The target is a 4Fe-4S dicluster domain-containing protein from a Candidatus Bathyarchaeota archaeon.

Target sequence: MLWLKARLELRYSPTHVNKPILSKAILESGVPINILNARLTATEGIMTVEVSADENVVSKIIGILRSNNVEVKEIPRYVEINRDKCIDCGACTAVCPTDALTLGLEKKLVLEEEKCILCGNCLKACPVRAVVLYK

Starting binder sequence: AIRTLLRRIPRSRNRYVLRRLVYRVIRFIRRRLTRIPNINIARLKRIIEELKEAVERSKIPEREKRRLRILLHNQKRVVNYIVRRRA

Structure prediction before any mutation:
């Protein structure tokens, strides 16, 4: 089973802000869509939503939204290390519960993003604030 | 409280618990470096050596000890880095 947490930025035009497009996407896809934040004005609606579903269902949701004239932008959820700031101190490896962060044979920090659960422990541990986290 | 952490490390059998104890000692050193202008640098480096010894006496696998050796070696460099940036 291939589950994704997809974050989408939805942009509604003024002619569509009063239409139940998100509700239609939920009903047609059969999965909940969590609203993380929303800003609605007389001239636009902007929402950030999150859906946990397989890739096919996420694509279907995007298709439904776009067919109803909603602009959809996928927002990546990830962790990265700013190599310009990192001093390879390794403190983050001591607090990483999944071993996504390790020190390699060259004593350099190695990140395996696929192991990361976005817990944020490494962000707190870094003495130079080299960790970038989008959760 | 630092002596309590150093005493718990040799008795640890769980690598994740031991990693957290090691991190707490490192954080202690780092906080004192940044908050106390006249801190005795040599004393902080001695705490790093005590931490290294405590890890070597611990009950964790040798592979994990090797990873922690690298981490702890780097901590003296981090101390020097922090000291230089305060100048």
């Amino acid at each position: 089973m291939l589950w994704l947490k997809a974050r989408l930025e939805l942009r509604y035009s003024p002619t569509h802000v009063n239409k139940p497009i998100l509700s239609k996407a939920i009903l047609e896809s059969g999965v909940p869509i969590n609203i993380l934040n929303a800003r609605l004005t007389a001239t636009e609606g902007i929402m950030t939503v999150e859906v946990s579903a397989d890739e096919n269902v996420v694509s279907k949701i995007i298709g439904i939204l776009r067919s109803n004239n909603v602009e959809v932008k996928e927002i990546p959820r990830y962790v990265e290390i700013n190599r310009d700031k990192c001093i390879d101190c390794g403190a983050c490896t001591a607090v990483c519960p999944t071993d996504a962060l390790t020190l390699g044979l060259e004593k350099k920090l190695v990140l395996e993003e696929e192991k990361c659960i976005l817990c944020g422990n490494c962000l707190k541990a870094c003495p130079v604030r080299a960790v970038v986290l989008y959760k | 409280a630092i002596r309590t952490l150093l005493r718990r490390i040799p008795r640890s059998r769980n690598r994740y618990v031991l990693r957290r104890l090691v991190y707490r000692v490192i954080r202690f050193i780092r906080r004192r470096l940044t908050r106390i202008p006249n801190i005795n640098i040599a004393r902080l480096k001695r705490i790093i050596e005590e931490l290294k010894e405590a890890v070597e006496r611990s009950k964790i696998p040798e592979r994990e000890k090797r990873r922690l050796r690298i981490l702890l070696h780097n901590q003296k460099r981090v101390v020097n880095y922090i000291v230089r940036r305060r100048a």

Every structure and every effect on binding described here is computed, not measured.

The first candidate carries T34Q and H73Y. Should these mutations be made in the starting binder, recognition of the target is predicted to improve. In binder helix 4, His73 only grazes the target's Lys107, whereas Tyr73 packs against it, as a broad aromatic ring can against the hydrocarbon stem of a lysine. Nearby, the binder's Leu71 gains contact with target Leu103, and its Asn74 gains a hydrogen bond to the backbone of target Lys107. Position 34, in binder helix 2, makes no steady contact as either residue. Tyrosine is thus the likelier contributor, although the mutations are not tested separately. This candidate becomes the template, the design on which further mutations are made.

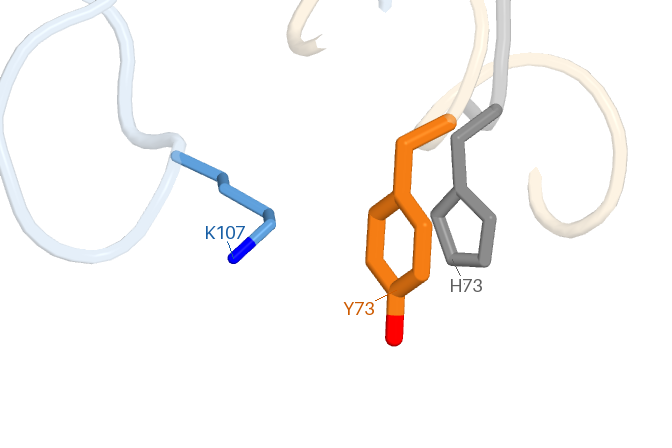
H73Y beside target Lys107, with the old side chain in gray, the new one in orange and the target's residues in blue. These views use one predicted model apiece and draw its polar contacts as dashes; the text follows the consensus of the predictions, so the two can differ.

Taken on its own, N74Q appears in the model to disfavor binding strongly. The template's Asn74, in helix 4, hydrogen-bonds to the backbone of target Asp88 and Lys107. With glutamine, no reliable bound arrangement is found. The amide group is the same but sits one methylene farther out, and since backbone partners have little freedom to move, the extra length probably spoils the fit. The template keeps Asn74.

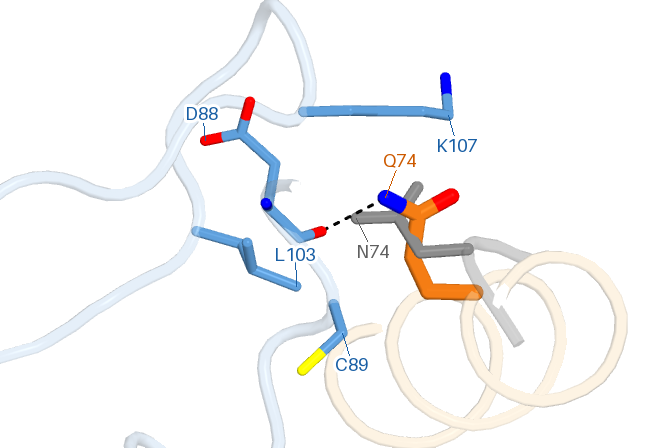
N74Q with target Asp88, Cys89, Leu103 and Lys107.

As a result of R20E and R67P, much of the predicted affinity toward the target is lost. In the template, Arg20 of helix 2 lies against target Val95, and Arg67 of helix 4 forms a salt bridge with target Asp99. The candidate cannot be placed on the target with any certainty. Proline cannot form that salt bridge and tends to distort a helix, while glutamate brings negative charge to a face that meets an acidic residue. Either could be responsible, and both are discarded.

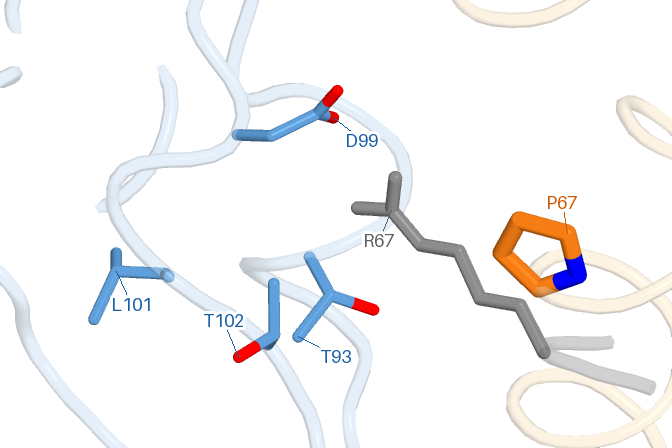
R67P with target Thr93, Asp99, Leu101 and Thr102.

What the combination of R19Q, R20Q and L71E does to predicted binding, relative to the template, is reduce it sharply. The binder's Arg19, in helix 2, rests on target Ala94 and pairs with Asp99, while its Arg20 touches target Val95. Its Leu71, in helix 4, covers target Gly90 and Leu103. The glutamines remove positive charge, and the glutamate puts a carboxylate where a nonpolar patch would offer it little compensation for lost water. No dependable complex emerges to distinguish these explanations, and the template stands.

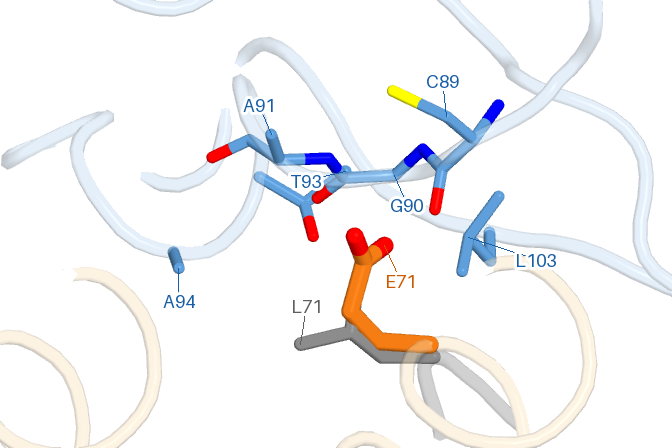
L71E, with the variant overlaid on the earlier design's pose, near target Gly90, Ala94 and Leu103.

The computed verdict on R20S, R30N and R77M is greatly reduced binding. Besides the contact of Arg20 with target Val95, the template uses Arg30 of helix 2 to hydrogen-bond to the backbone of target Ala125 and lean on Pro127. Its Arg77, in helix 4, bonds to the backbone of target Ile87 and Asp88. Serine and asparagine have much shorter reach, and methionine cannot donate a side-chain hydrogen bond. The candidate has no trustworthy binding geometry and is dropped, without showing which arginine matters most.

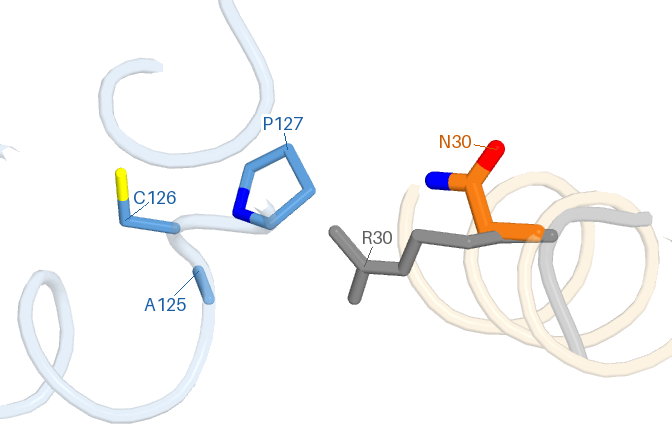
R30N, with the variant superimposed on the earlier design's pose, beside target Ala125, Cys126 and Pro127.

Should R19D, R20A and Y81L be made, recognition of the target is expected to deteriorate severely. Aspartate at binder position 19 would face target Asp99 with a like charge, and alanine at 20 offers less surface to target Val95. In helix 4, leucine replaces the ring that the binder's Tyr81 lays against target Ile87 and Val128. These are plausible costs, but the model settles on no convincing complex in which to examine them. The template is retained.

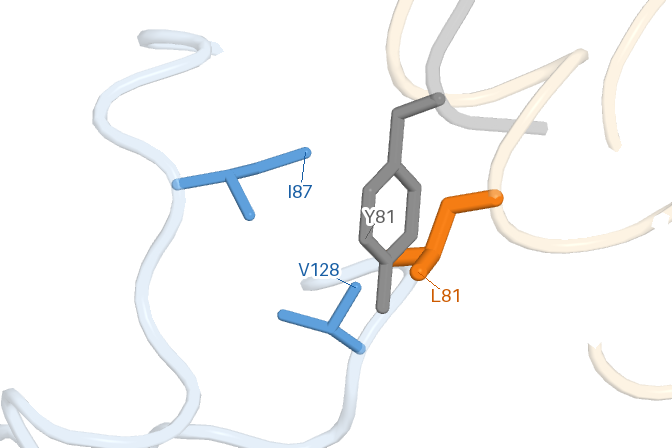
Y81L with target Ile87 and Val128.

Taken as a pair, Y23F and Y81F appear in the prediction to disfavor binding heavily. The template's Tyr23, in helix 2, nestles against target Ala91, Val95 and Ala125, and its Tyr81 against target Ile87 and Val128. Phenylalanine keeps each ring and removes only the hydroxyl, yet the candidate has no well-defined position on the target. Neither hydroxyl has an identified hydrogen bond to the target, so the contacts do not explain the loss. Both tyrosines stay.

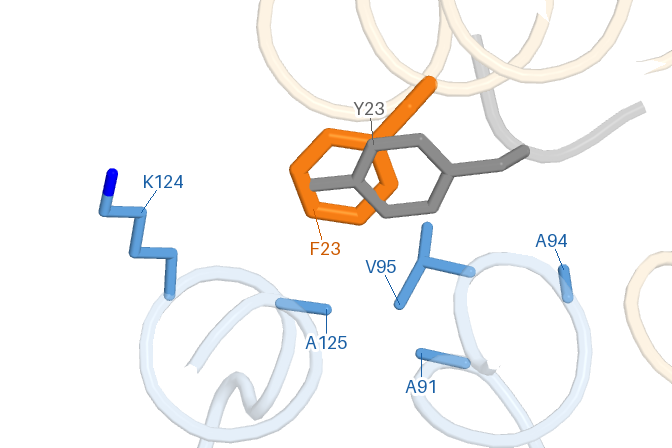
Y23F with target Ala91, Ala94, Val95, Lys124 and Ala125.

As a result of R30H, predicted affinity toward the target is gained. Histidine at this helix 2 position gives up the arginine's hydrogen bond to the backbone of target Ala125 but still packs on Pro127. The binder's Gln34, one helical turn away, now hydrogen-bonds to the backbone of that proline, while its Tyr23 loses contact with target Ala91. A compact, flat ring may suit the proline surface and leave room for the glutamine to approach. This candidate becomes the template.

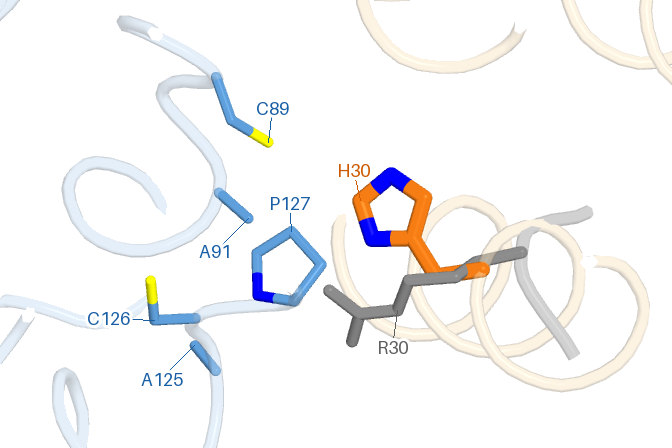
R30H with target Ala125, Cys126 and Pro127.

What the V78A, N80D and I82L candidate does to modelled binding, relative to the template, is improve it. All three positions lie in binder helix 4. Val78 touches target Ile87 and Cys89, whereas Ala78 touches only Cys89. Ile82 scarcely reaches target Pro127, whereas Leu82 packs against both Pro127 and Ile87. Position 80 has no steady target contact before or after.

The binder's Asn74 and Gln75 also gain packing on target Cys89, suggesting that the smaller alanine lets the helix settle against this loop while leucine takes over at Ile87. The gain comes even though binder Arg19 leaves target Ala94 and binder Arg77 loses its hydrogen bonds to the target backbone, so those contacts seem dispensable. No mutation can be credited alone, and all three enter the template.

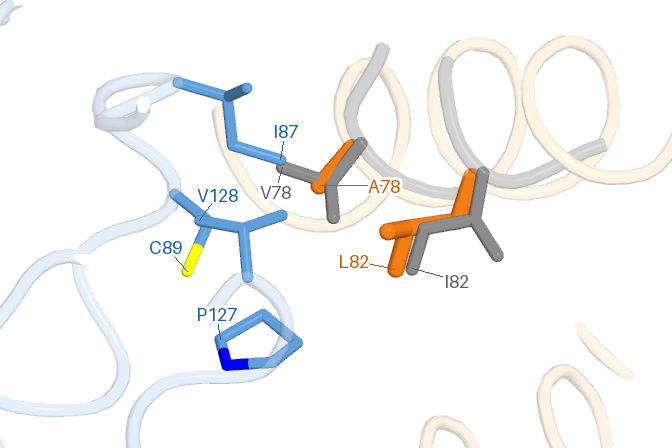
V78A and I82L with target Ile87, Cys89, Pro127 and Val128.

The verdict on Y73R and Q75E is a steep fall in predicted binding. In helix 4 of the template, Tyr73 rests on target Lys107, and Gln75 both packs on target Cys89 and hydrogen-bonds to its backbone. Arginine would put positive charge beside the lysine. Glutamate resembles glutamine in shape but lacks its amide hydrogen donor. Either change could explain why no credible complex is obtained, and neither is kept.

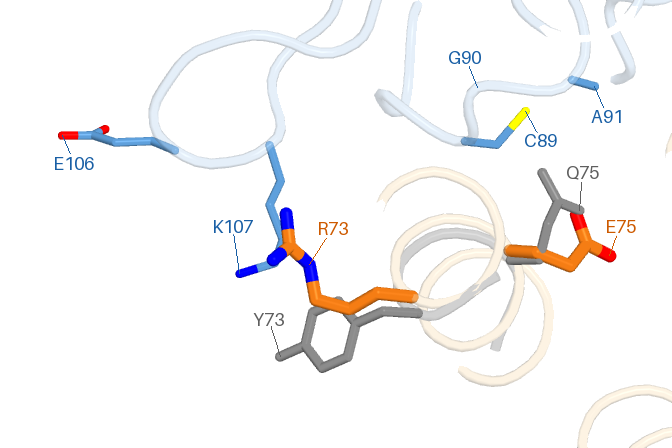
Q75E and Y73R, with the variant placed on the earlier design's pose, near target Cys89, Gly90, Glu106 and Lys107.

Should S12A, I41V and K76Y be made, predicted recognition of the target continues essentially unaltered. These binder positions lie in a loop, helix 3 and helix 4, respectively, and none makes steady contact with the target in either form. Elsewhere, binder Arg19 regains target Ala94, while binder Gln75 stops packing on target Cys89. With no clear net benefit, the template remains as it is.

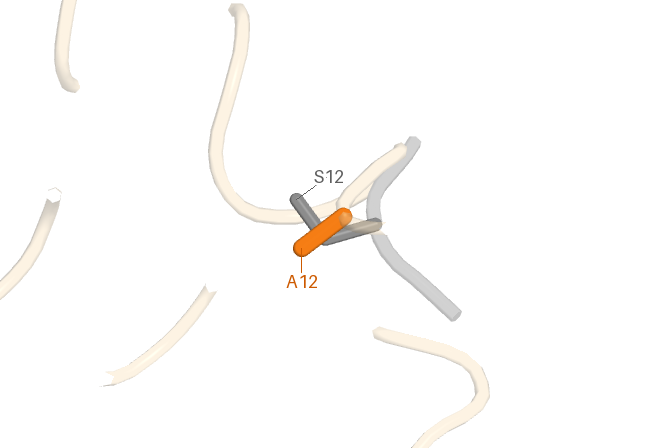
S12A, with no target residue near enough to be drawn.

Taken on its own, K52R appears binding-neutral in the calculation. It exchanges one long, positive side chain for another in binder helix 3, and neither engages the target steadily. A conservative mutation outside the interface has little to alter, and this one is not carried forward.

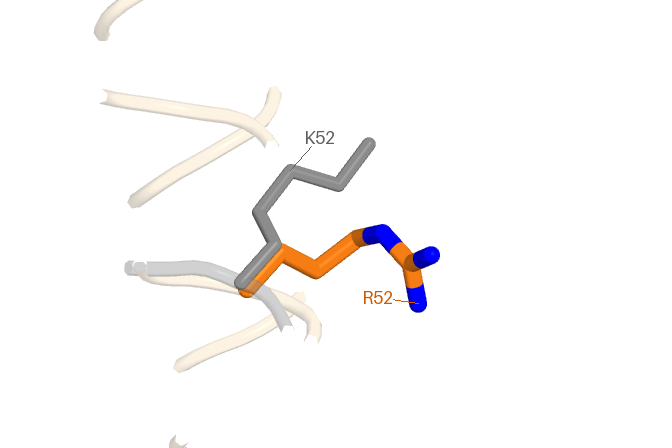
K52R, with no target residue in drawing range.

As a result of I26V, L71I and L82Q, modelled affinity toward the target is lost to a large degree. The template's Ile26, in helix 2, only brushes target Ala91, but its Leu71 covers target Gly90 and Leu103, and its Leu82 covers target Ile87 and Pro127. Isoleucine branches closer to the backbone than leucine and may fit poorly at 71, while glutamine makes position 82 polar against nonpolar partners. The bound arrangement is too uncertain to separate the effects, and the candidate is set aside.

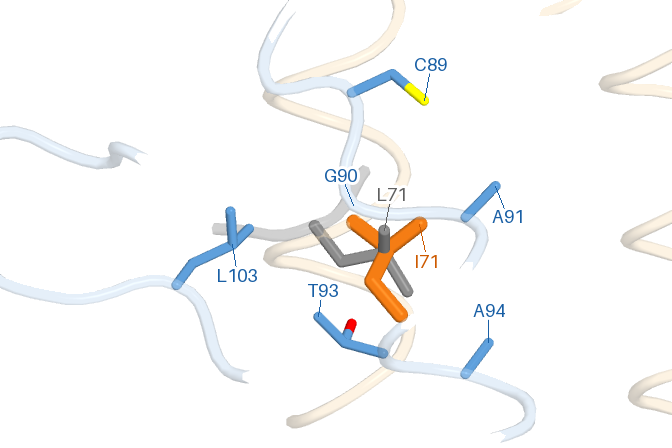
L71I with target Cys89, Gly90, Ala94 and Leu103.

What Y23W, L82E and R85H do to predicted binding, relative to the template, is reduce it greatly. The binder's Trp23 packs on target Val95 and Ala125, just as tyrosine does. In helix 4, however, Glu82 loses the leucine's hold on target Ile87 and Pro127, and His85 loses the arginine's faint contact with target Val128. Position 82 is the most evident suspect, since both candidates with a polar residue there fare badly, but a cost from the bulkier tryptophan cannot be excluded. The template is unchanged.

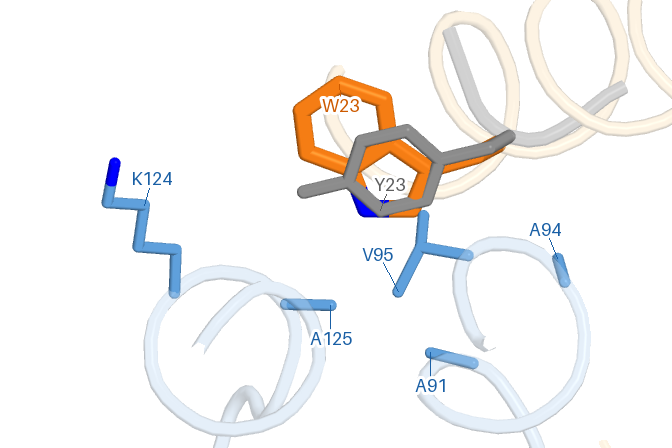
Y23W with target Ala91, Val95, Lys124 and Ala125.

The modelled verdict on Y16R and N74R is much weaker binding. Position 16, in binder helix 2, barely reaches target Pro97 as either residue. Arg74 looks well connected, hydrogen-bonding to the backbone of target Ile87 and Asp88 and packing on Cys89 and Lys107. Yet the asparagine's bond to the Lys107 backbone is gone. The binder's Arg67 also loses a hydrogen bond to the backbone of target Thr93, and its Gln75 no longer packs on target Cys89. Together with N74Q, this suggests that a longer side chain at 74 disturbs the seating of helix 4, although Y16R may contribute. Neither mutation is adopted.

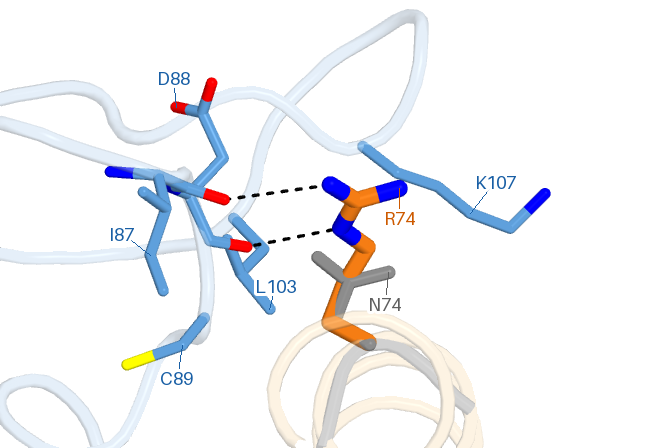
N74R with target Ile87, Asp88, Cys89 and Lys107.

Should P10A and L18A be made, binding is expected to stay about the same. These positions, in binder helices 1 and 2, have no steady target contact before or after mutation. The binder's Arg85 gains packing on target Val128, but without an appreciable overall benefit, and the template is kept.

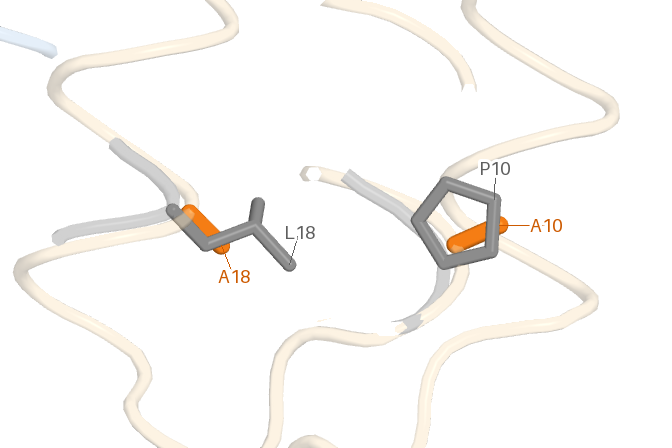
P10A and L18A, with no target residue close enough to appear.

The best design overall is therefore the template carrying R30H, T34Q, H73Y, V78A, N80D and I82L. It is predicted to bind far better than the starting design, and its interface is modelled with confidence.

Final binder sequence: AIRTLLRRIPRSRNRYVLRRLVYRVIRFIHRRLQRIPNINIARLKRIIEELKEAVERSKIPEREKRRLRILLYNQKRAVDYLVRRRA

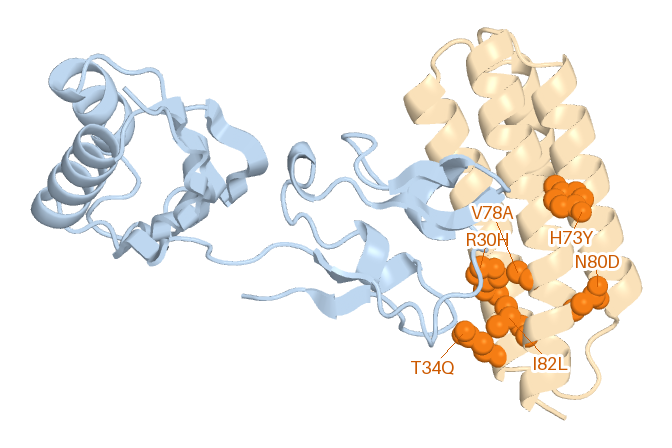
The whole final complex, with the target in pale blue, the binder in pale orange and the side chains that differ from the start as orange spheres.

For this target, the predictions favor a binder that combines close nonpolar packing with hydrogen bonds to exposed backbone. Helix 4 carries most of the interface. It uses Ile70 and Leu71 against target Leu103, aromatic Tyr73 against target Lys107, and Tyr81 and Leu82 against the surface formed by target Ile87 and Pro127. Around target Asp88 and Cys89, it is best served by the short amide of Asn74, the neutral amide of Gln75 and a small residue at 78. Helix 2 adds Tyr23 on target Val95 and Ala125, with His30 and Gln34 at target Pro127. Positive side chains at binder positions 19 and 67 complement target Asp99.

The clearest thing to avoid is lengthening the binder's Asn74. Evidence from combined mutations also argues against polar or charged residues at 82, acidic residues at 19, 20, 71 or 75, proline at 67, arginine at 73, and exchanging both Tyr23 and Tyr81 for phenylalanine. Candidates mutated only away from the interface leave predicted binding essentially where it was.